The starting design was an antibody Fv that sat across a mostly helical surface of a bacterial DUF2132 domain-containing protein.

The target sequence: MTSQEQPRNPLHGLTLERIVTDLVDYYGWRELGRRVPVRCFNLDPSISSSLKFLRKTPWAREQVEQLYVQTRRADEREQQRRAKRAESSED

The starting Fv: VH: EVQLLESGGGVVQPGGSLRLSCAASGFTSTNYRSNWVRQAPGRGLEWVSAIFRNGGNTYYADSVKGRFTISRDNSKNTLYLQMNSLRAEDTAVYYCAKEVSRDRSIFGTFYLQYWGQGTLVTVSS VL: DIVMTQSPLSLPVTPGEPASISCRSSQSLPDTDFRNRLDWYLQKPGQSPQLLIYLASNRASGVPDRFSGSGSGTDFTLKISRVEAEDVGVYYCMQNFQIRRTFGQGTRLEIK

Structure prediction before any mutation:
Amino acid sequence: MTSQEQPRNPLHGLTLERIVTDLVDYYGWRELGRRVPVRCFNLDPSISSSLKFLRKTPWAREQVEQLYVQTRRADEREQQRRAKRAESSED
Amino acid sequence: EVQLLESGGGVVQPGGSLRLSCAASGFTSTNYRSNWVRQAPGRGLEWVSAIFRNGGNTYYADSVKGRFTISRDNSKNTLYLQMNSLRAEDTAVYYCAKEVSRDRSIFGTFYLQYWGQGTLVTVSS
Amino acid sequence: DIVMTQSPLSLPVTPGEPASISCRSSQSLPDTDFRNRLDWYLQKPGQSPQLLIYLASNRASGVPDRFSGSGSGTDFTLKISRVEAEDVGVYYCMQNFQIRRTFGQGTRLEIK
């Protein structure tokens, strides 16, 4: 099988259910729906309905996965900034 | 200082109902997940239920699913466990436990760091 | 559910001596970040549980350095380098890999 892109999962080992669960826990349904404006997050949202929709909708799944990676990276950068402040404290 | 105080335990007949409460104080944010953990007399710890932060998703052990409902009232900083159709095997001390991120990450891993004193539920005829 | 199995279940120790508690999981506990989702708790007599070790090897705040955790995959160990009287209680491992957490049976540590 050849494709125009090699399948790569920068989220290796993560299930879609876990990705959605973590995002909903972090953002809430309302904010998640604002960041990724898809029907499953804005109309009677649930984990189950979101998984069903995202598994059938590759473009939406990609946006969700991109948001997860972006959120993790932003959090990691913030933790690095906090660690640098603690190291440079001269109390 | 973080404090958790459970209440609402007591003696109830099989098939009866109780509502447990856990009053929280001393938290500076809502970046935590809330849990109920129980311990039958002379036995080990058993995780019962959790309610997650912003989305409010709820999770249950198989042994209580369909009979117990976890909920919260953020205006009162109070966690609840509604227990219906109680059975003798539900007899236990019920602990409220809250988890926050240990690595100061907003999107981090969470651990059961804060525990209340427990409230005893006895189911007997 | 992931089953957690502790050994021994009863551990009498002479004060000043080391202690070691084993915990085995029915499933591998490293997550995609290679961090082992295994935590340890102590319940002292008459008290609520308290967190000792998270992610297999990290001490919680205020936990003395005589406590250490190690292991990976399915096999984990809690060690106390020099047992003190205040260490008496029941030690539990808990998997934190699944949302539905499960505890080991507990190891009762007693001074002999």
């Amino acid at each position: 099988m050849t494709s125009q892109e090699q399948p790569r999962n920068p989220l290796h080992g993560l299930t879609l259910e876990r990705i959605v669960t973590d995002l909903v826990d972090y953002y809430g349904w309302r904010e998640l729906g604002r960041r990724v404006p898809v029907r499953c997050f804005n109309l009677d949202p649930s984990i189950s309905s979101s998984l069903k929709f995202l598994r059938k909708t590759p473009w939406a799944r990609e946006q969700v996965e991109q948001l997860y990676v972006q959120t993790r990276r932003a959090d990691e950068r913030e933790q690095q900034r906090r660690a640098k402040r603690a190291e440079s404290s001269e109390d | 200082e973080v404090q958790l105080l459970e209440s609402g335990g007591g003696v109830v007949q099989p098939g009866g109902s109780l509502r447990l409460s856990c009053a929280a104080s001393g938290f500076t944010s809502t970046n935590y997940r809330s849990n109920w953990v129980r311990q039958a007399p002379g036995r080990g710890l058993e995780w019962v239920s959790a309610i997650f932060r912003n989305g409010g998703n709820t999770y249950y052990a198989d042994s209580v699913k369909g009979r117990f409902t976890i909920s919260r009232d953020n205006s009162k900083n109070t966690l609840y466990l509604q227990m219906n159709s109680l059975r003798a095997e539900d007899t236990a001390v019920y602990y409220c436990a809250k988890e926050v991120s240990r690595d100061r990450s907003i999107f981090g891993t969470f651990y059961l760091q804060y525990w209340g004193q427990g409230t005893l539920v006895t189911v007997s005829s | 559910d992931i089953v957690m199995t502790q050994s021994p279940l009863s551990l009498p120790v002479t004060p000043g001596e080391p202690a070691s508690i084993s915990c085995r999981s029915s499933q591998s506990l490293p997550d995609t970040d290679f961090r082992n989702r295994l935590d340890w708790y102590l319940q002292k007599p008459g008290q609520s549980p308290q967190l000792l070790i998270y992610l297999a090897s990290n001490r919680a705040s205020g936990v003395p350095d005589r406590f250490s955790g190690s292991g990976s995959g399915t096999d984990f160990t809690l060690k106390i380098s020099r047992v003190e009287a205040e260490d008496v209680g029941v030690y539990y491992c808990m998997q934190n890999f699944q949302i539905r957490r499960t505890f080991g049976q507990g190891t009762r540590l007693e001074i002999k």

Numbering runs sequentially along each chain. Antibody residues carry HC or LC, for heavy or light chain, and all others belong to the target. HC Arg33, Phe52 and Arg53 gathered around Asp25, while HC Phe107, in CDR-H3, lay against Asp22, Tyr26, Tyr68, Thr71, Arg72 and Asp75. The light chain reached His12 through Leu14, and Arg18. All structures and binding effects here are computed estimates, which experiments would have to confirm.

Each round was compared with the best design so far, the reference. In the first, HC G108Y with LC D31N likely disfavored complex formation, and no reliable pose emerged. LC Asp31, in CDR-L1, had formed a salt bridge with Arg18 that neutral asparagine cannot make. HC Gly108 had made no steady contact, though tyrosine might have crowded its loop. Either change could have been responsible.

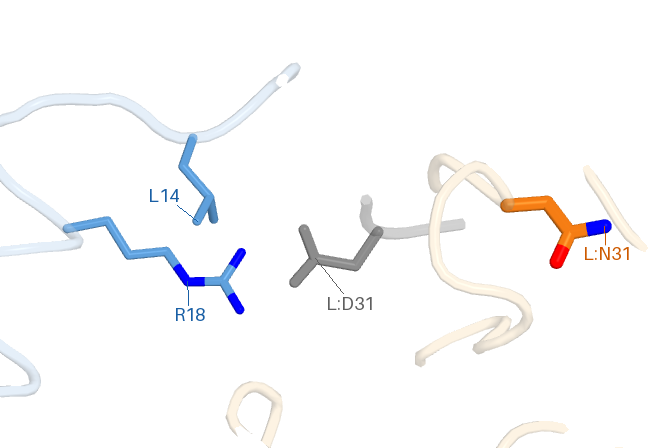
LC D31N near Leu14 and Arg18, overlaid on the earlier pose, with the old side chain gray, the new one orange and target residues blue. Only one of the repeated predictions is pictured each time, with dashes for its possible hydrogen bonds; the text counts only contacts that most of the models share.

Predicted affinity after HC R33Y and F52G fell sharply, leaving the placement uncertain. HC Arg33, in CDR-H1, had paired with Asp25, and HC Phe52, in CDR-H2, had rested on Thr21 and Asp25. Together the changes stripped a positive charge and an aromatic ring from one patch.

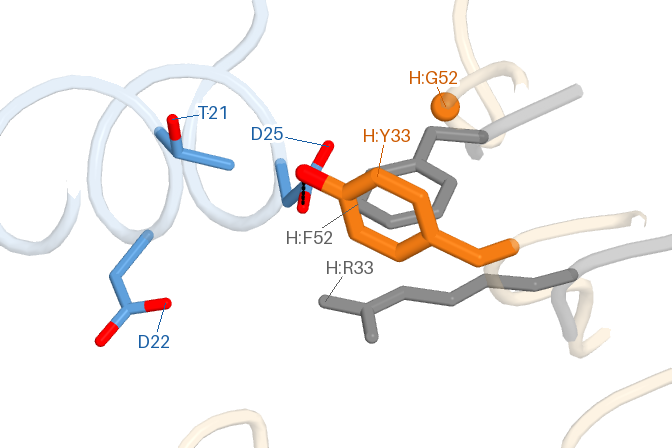
HC R33Y and F52G with Thr21, Asp22 and Asp25.

The modelled effect of HC F52T and I106R was a large reduction in binding, again without a dependable pose. Threonine offered much less packing surface than the ring, and arginine put a charge where isoleucine had touched Tyr26. This round could not separate the two.

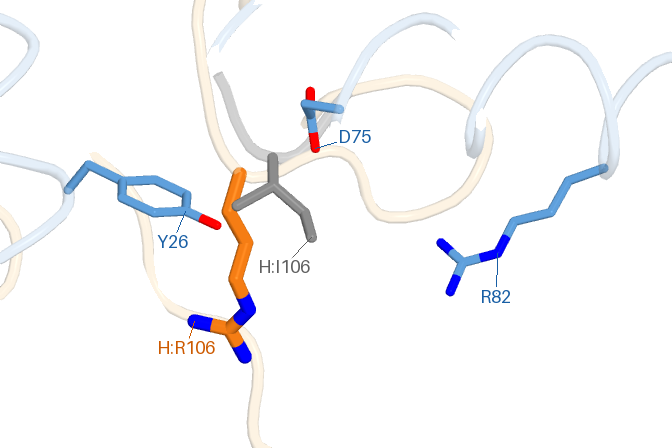
HC I106R with Tyr26, Asp75 and Arg82.

Next, HC R53Y with R104S far underperformed the reference in prediction and found no convincing placement. Serine removed a positive charge near Arg82, which should have been welcome. I therefore suspected the loss of HC Arg53's salt bridge to Asp25, although neither change was isolated.

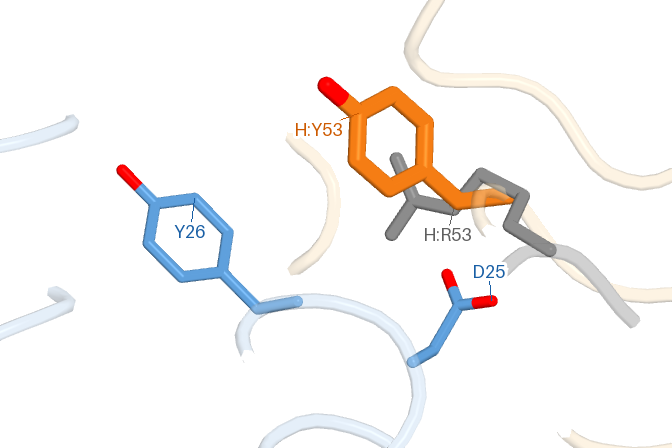
HC R53Y with Asp25 and Tyr26.

The HC N57S variant was expected to bind about as tightly as the reference, which stayed in place. This CDR-H2 asparagine had only grazed Val24, Trp29 and Ile47, and serine grazed just Ile47. Neither small polar residue seemed to draw much from these hydrophobic neighbors.

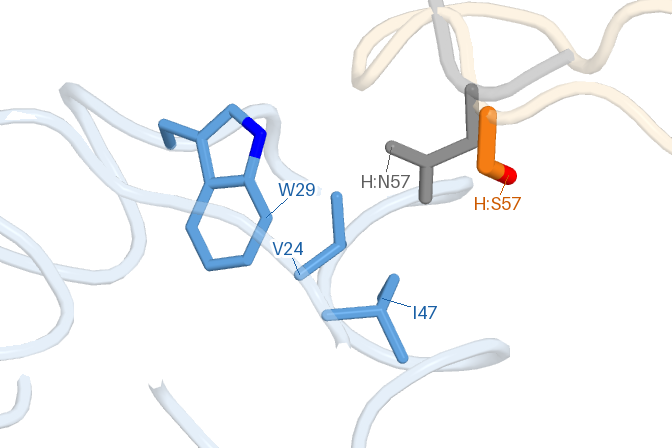
HC N57S with Val24, Trp29 and Ile47.

HC I106R, on its own, likely favored complex formation and became the reference. Arginine kept the packing on Tyr26 and the backbone hydrogen bond to Asp75, and also lay against Arg82 despite their like charges. The pose shifted, with HC Arg33 and Asn54 now packing on Asp25 while some other contacts disappeared, so no single interaction explained the gain. In hindsight, HC F52T was the likelier culprit in the earlier pairing.

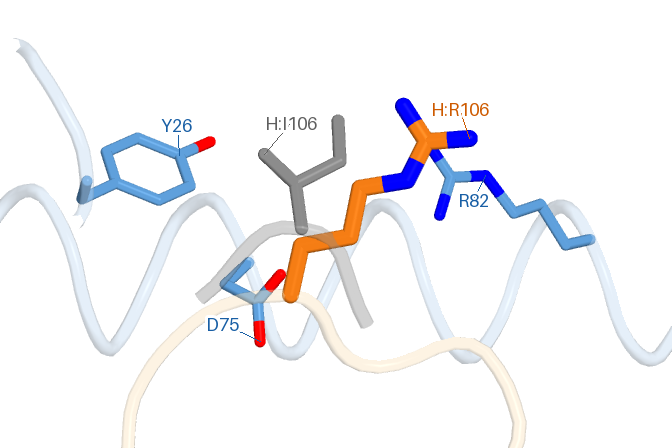
HC I106R with Tyr26, Asp75 and Arg82.

Computed affinity after HC D103G and LC F97L improved, and both were carried forward. Glycine gave up a backbone hydrogen bond to Gln79. Leucine, in CDR-L3, kept the backbone bond to Arg18 but lost the ring's packing on Gly13. These losses did not account for the improvement.

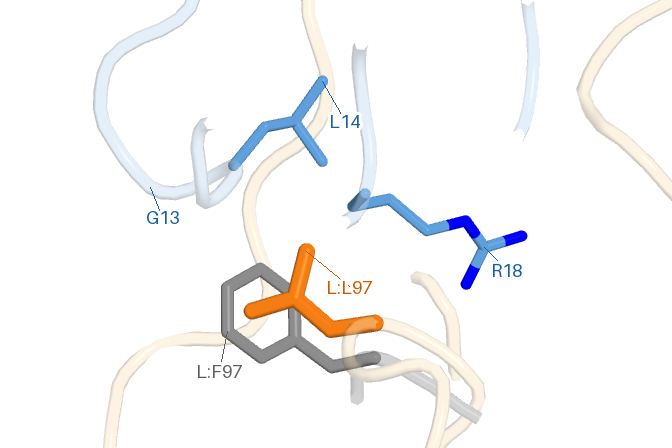
LC F97L with Gly13, Leu14 and Arg18.

The effect of HC N54M, HC G103Q and LC D33H was a steep drop in predicted binding. Methionine still touched Asp25 and Gly28, but lost the asparagine's hydrogen bonds to the backbone of Asp25 and Tyr26. Glutamine barely reached Gln79, and histidine traded a salt bridge with Arg72 for packing on it and hydrogen bonds to Arg72 and Glu76. The lost backbone bonds and salt bridge were both plausible causes.

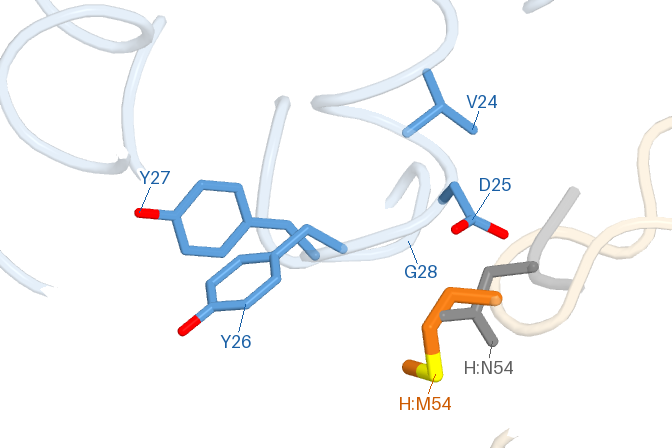
HC N54M with Val24 through Gly28.

HC R53M, Y59P and G108D together fell far short of the reference in the model, with no trustworthy pose. Methionine could not form the Asp25 salt bridge. Proline removed a tyrosine that had packed on Glu17 and Thr21 and hydrogen-bonded to the latter, and aspartate brought negative charge near Asp22. Any of these might have hurt.

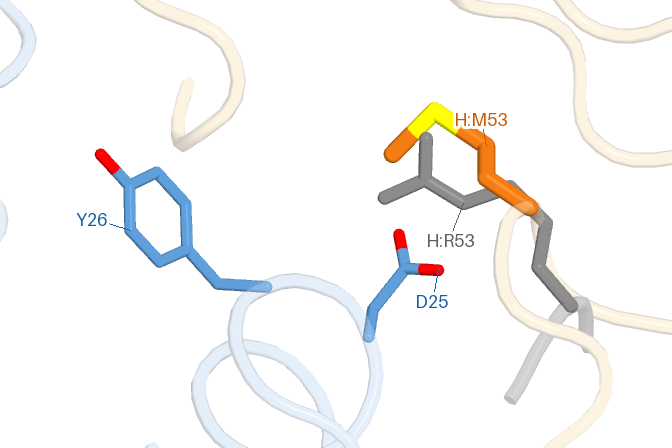
HC R53M with Asp25 and Tyr26.

The HC F107D variant was predicted to bind far less tightly and could not be placed with confidence. The ring had nestled between helices, against Leu23, Tyr26, Tyr68 and their neighbors. Aspartate presumably left that space unfilled while putting an acid near Asp22 and Asp75.

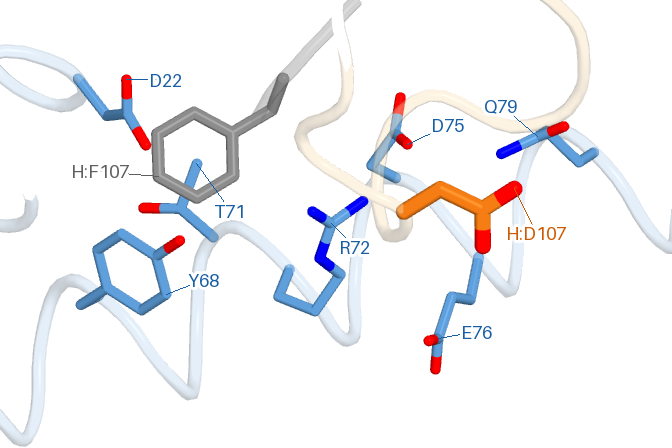
HC F107D overlaid on the earlier pose, with target residues including Asp22, Tyr68 and Asp75.

HC N54D with F107W likely disfavored complex formation strongly, and the pose was again unresolved. Aspartate lacked the amide that could donate hydrogen bonds to the target backbone, and it sat beside acidic Asp25. Tryptophan may have been too bulky for the phenylalanine's site, but it was not tested alone.

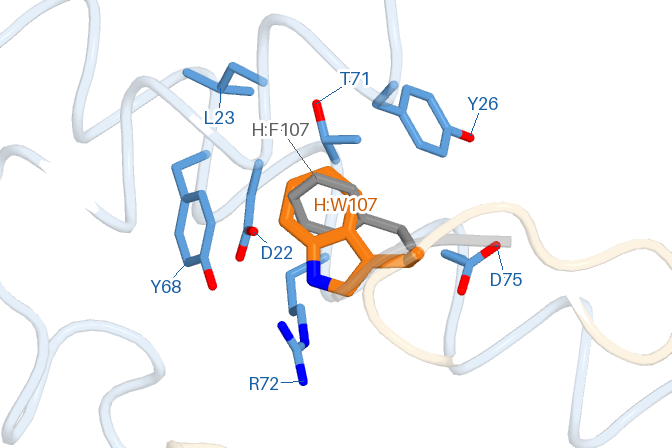
HC F107W with target residues including Leu23, Tyr26 and Tyr68.

Predicted affinity after HC N54Q, N57V and R104G rose greatly, making this the reference. Glutamine preserved the backbone hydrogen bonds to Asp25 and Tyr26. Valine packed on Val24 as well as Ile47, a sensible match for that hydrophobic patch. Glycine replaced a charge clash with Arg82 by a backbone hydrogen bond to it, and HC Gly55 gained a bond to Trp29. The credit belonged to the set.

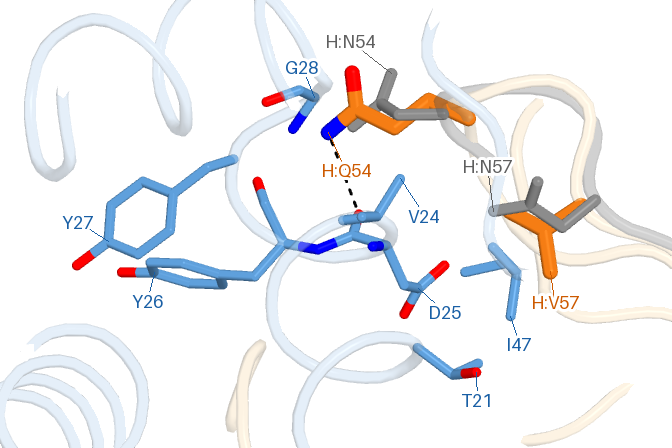
HC N54Q and N57V with target residues including Val24, Asp25, Tyr26 and Ile47.

The computed effect of HC F52N was a large loss of binding. Where the ring had covered Thr21 and Asp25, asparagine only brushed Val24 and Asp25. The pose moved, and HC Arg33 lost its salt bridge to Asp22, although LC Asp31 regained one with Arg18. Along with the glycine and threonine variants, this suggested a need for the ring's broad surface.

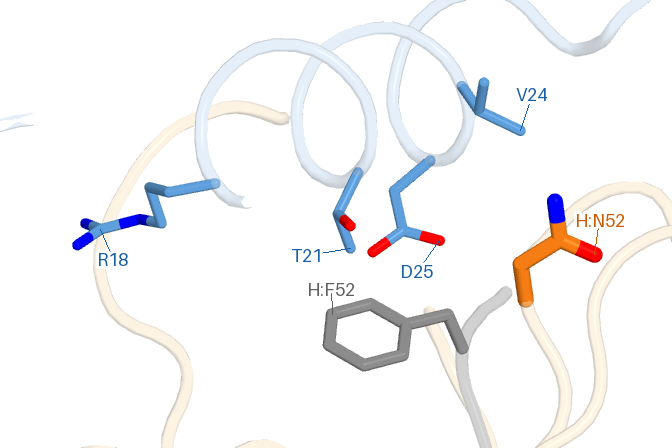
HC F52N with Arg18, Thr21, Val24 and Asp25.

HC G103N roughly matched the reference in prediction and was not kept. Both residues bonded to Arg82 through their backbone, which may be why the added side chain mattered little.

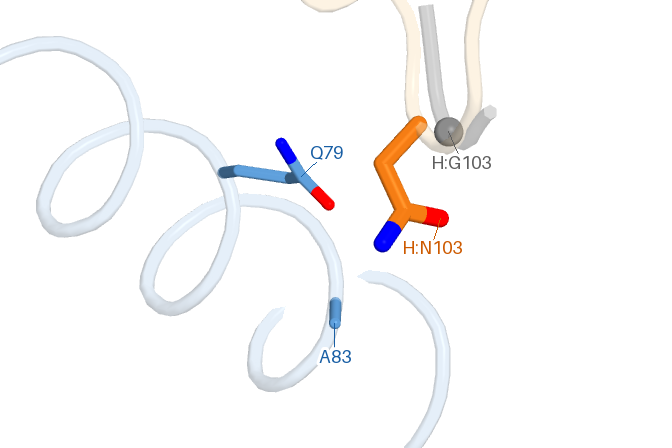
HC G103N with Gln79 and Ala83.

The LC I99E variant was modelled as binding much less tightly. The isoleucine, in CDR-L3, had packed on Glu17, Arg18 and Thr21, whereas glutamate held no steady contact. Charged neighbors did not make this a site for an acid, probably because the isoleucine had been using their nonpolar carbons.

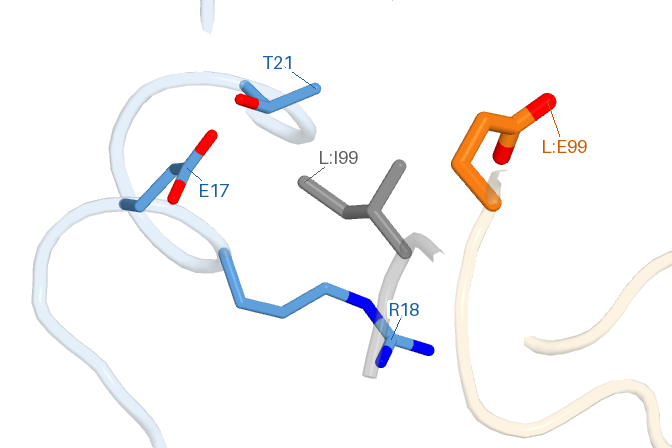
LC I99E with Glu17, Arg18 and Thr21.

HC S105G with LC D33E likely left complex formation about the same, so the reference stood. Glycine lost the serine's hydrogen bond to Asp75 and its packing on Gln79. The longer glutamate reached Pro10 and formed a salt bridge with Arg73, yet remained near Glu76. The effects may have cancelled, or both may have been small.

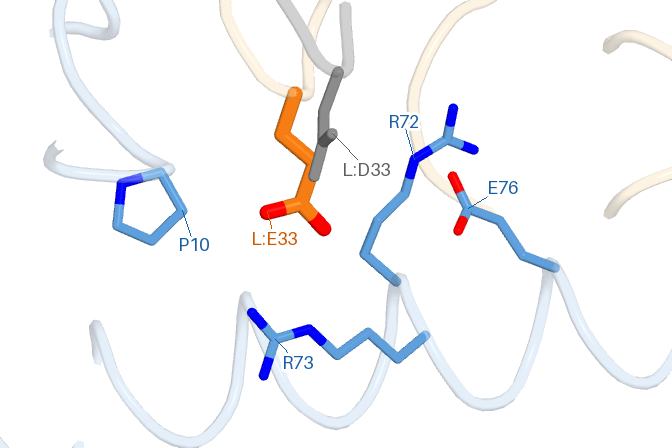
LC D33E with Pro10, Arg72, Arg73 and Glu76.

The best design thus carried HC N54Q, N57V, D103G, R104G and I106R, plus LC F97L. It was predicted to bind far better than the start, with a confidently modelled interface.

Its sequence: VH: EVQLLESGGGVVQPGGSLRLSCAASGFTSTNYRSNWVRQAPGRGLEWVSAIFRQGGVTYYADSVKGRFTISRDNSKNTLYLQMNSLRAEDTAVYYCAKEVSRGGSRFGTFYLQYWGQGTLVTVSS VL: DIVMTQSPLSLPVTPGEPASISCRSSQSLPDTDFRNRLDWYLQKPGQSPQLLIYLASNRASGVPDRFSGSGSGTDFTLKISRVEAEDVGVYYCMQNLQIRRTFGQGTRLEIK

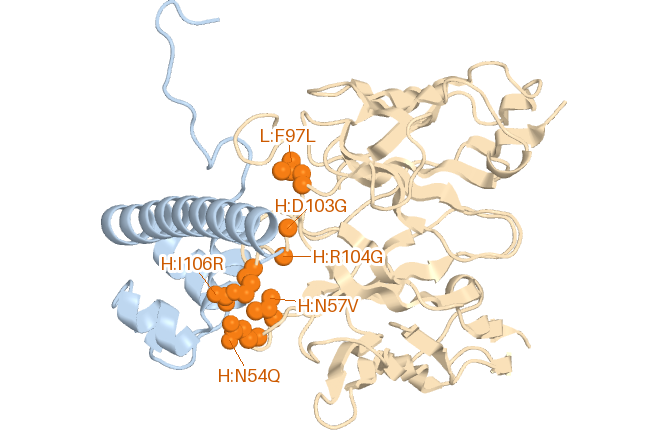
The whole final complex, with the target pale blue, the binder pale orange and side chains that differ from the start as orange spheres.

So what did this target want? The predictions favored three packing anchors, each supported by a single change: phenylalanine at HC 107 between the helices, phenylalanine at HC 52 over Thr21 and Asp25, and isoleucine at LC 99 against Glu17, Arg18 and Thr21. They also favored arginine over isoleucine at HC 106, beside Tyr26.

On the weaker evidence of combined changes, they favored arginines at HC 33 and 53 facing Asp25, a neutral amide at HC 54 for the target backbone, and tyrosine at HC 59 on Thr21. The same held for valine at HC 57 against Val24 and Ile47, and glycine at HC 104 beside Arg82. The things to avoid, by these predictions, were shrinking the aromatic anchors, putting acids in the packing sites, and removing the positive charges and hydrogen-bond donors around Asp25.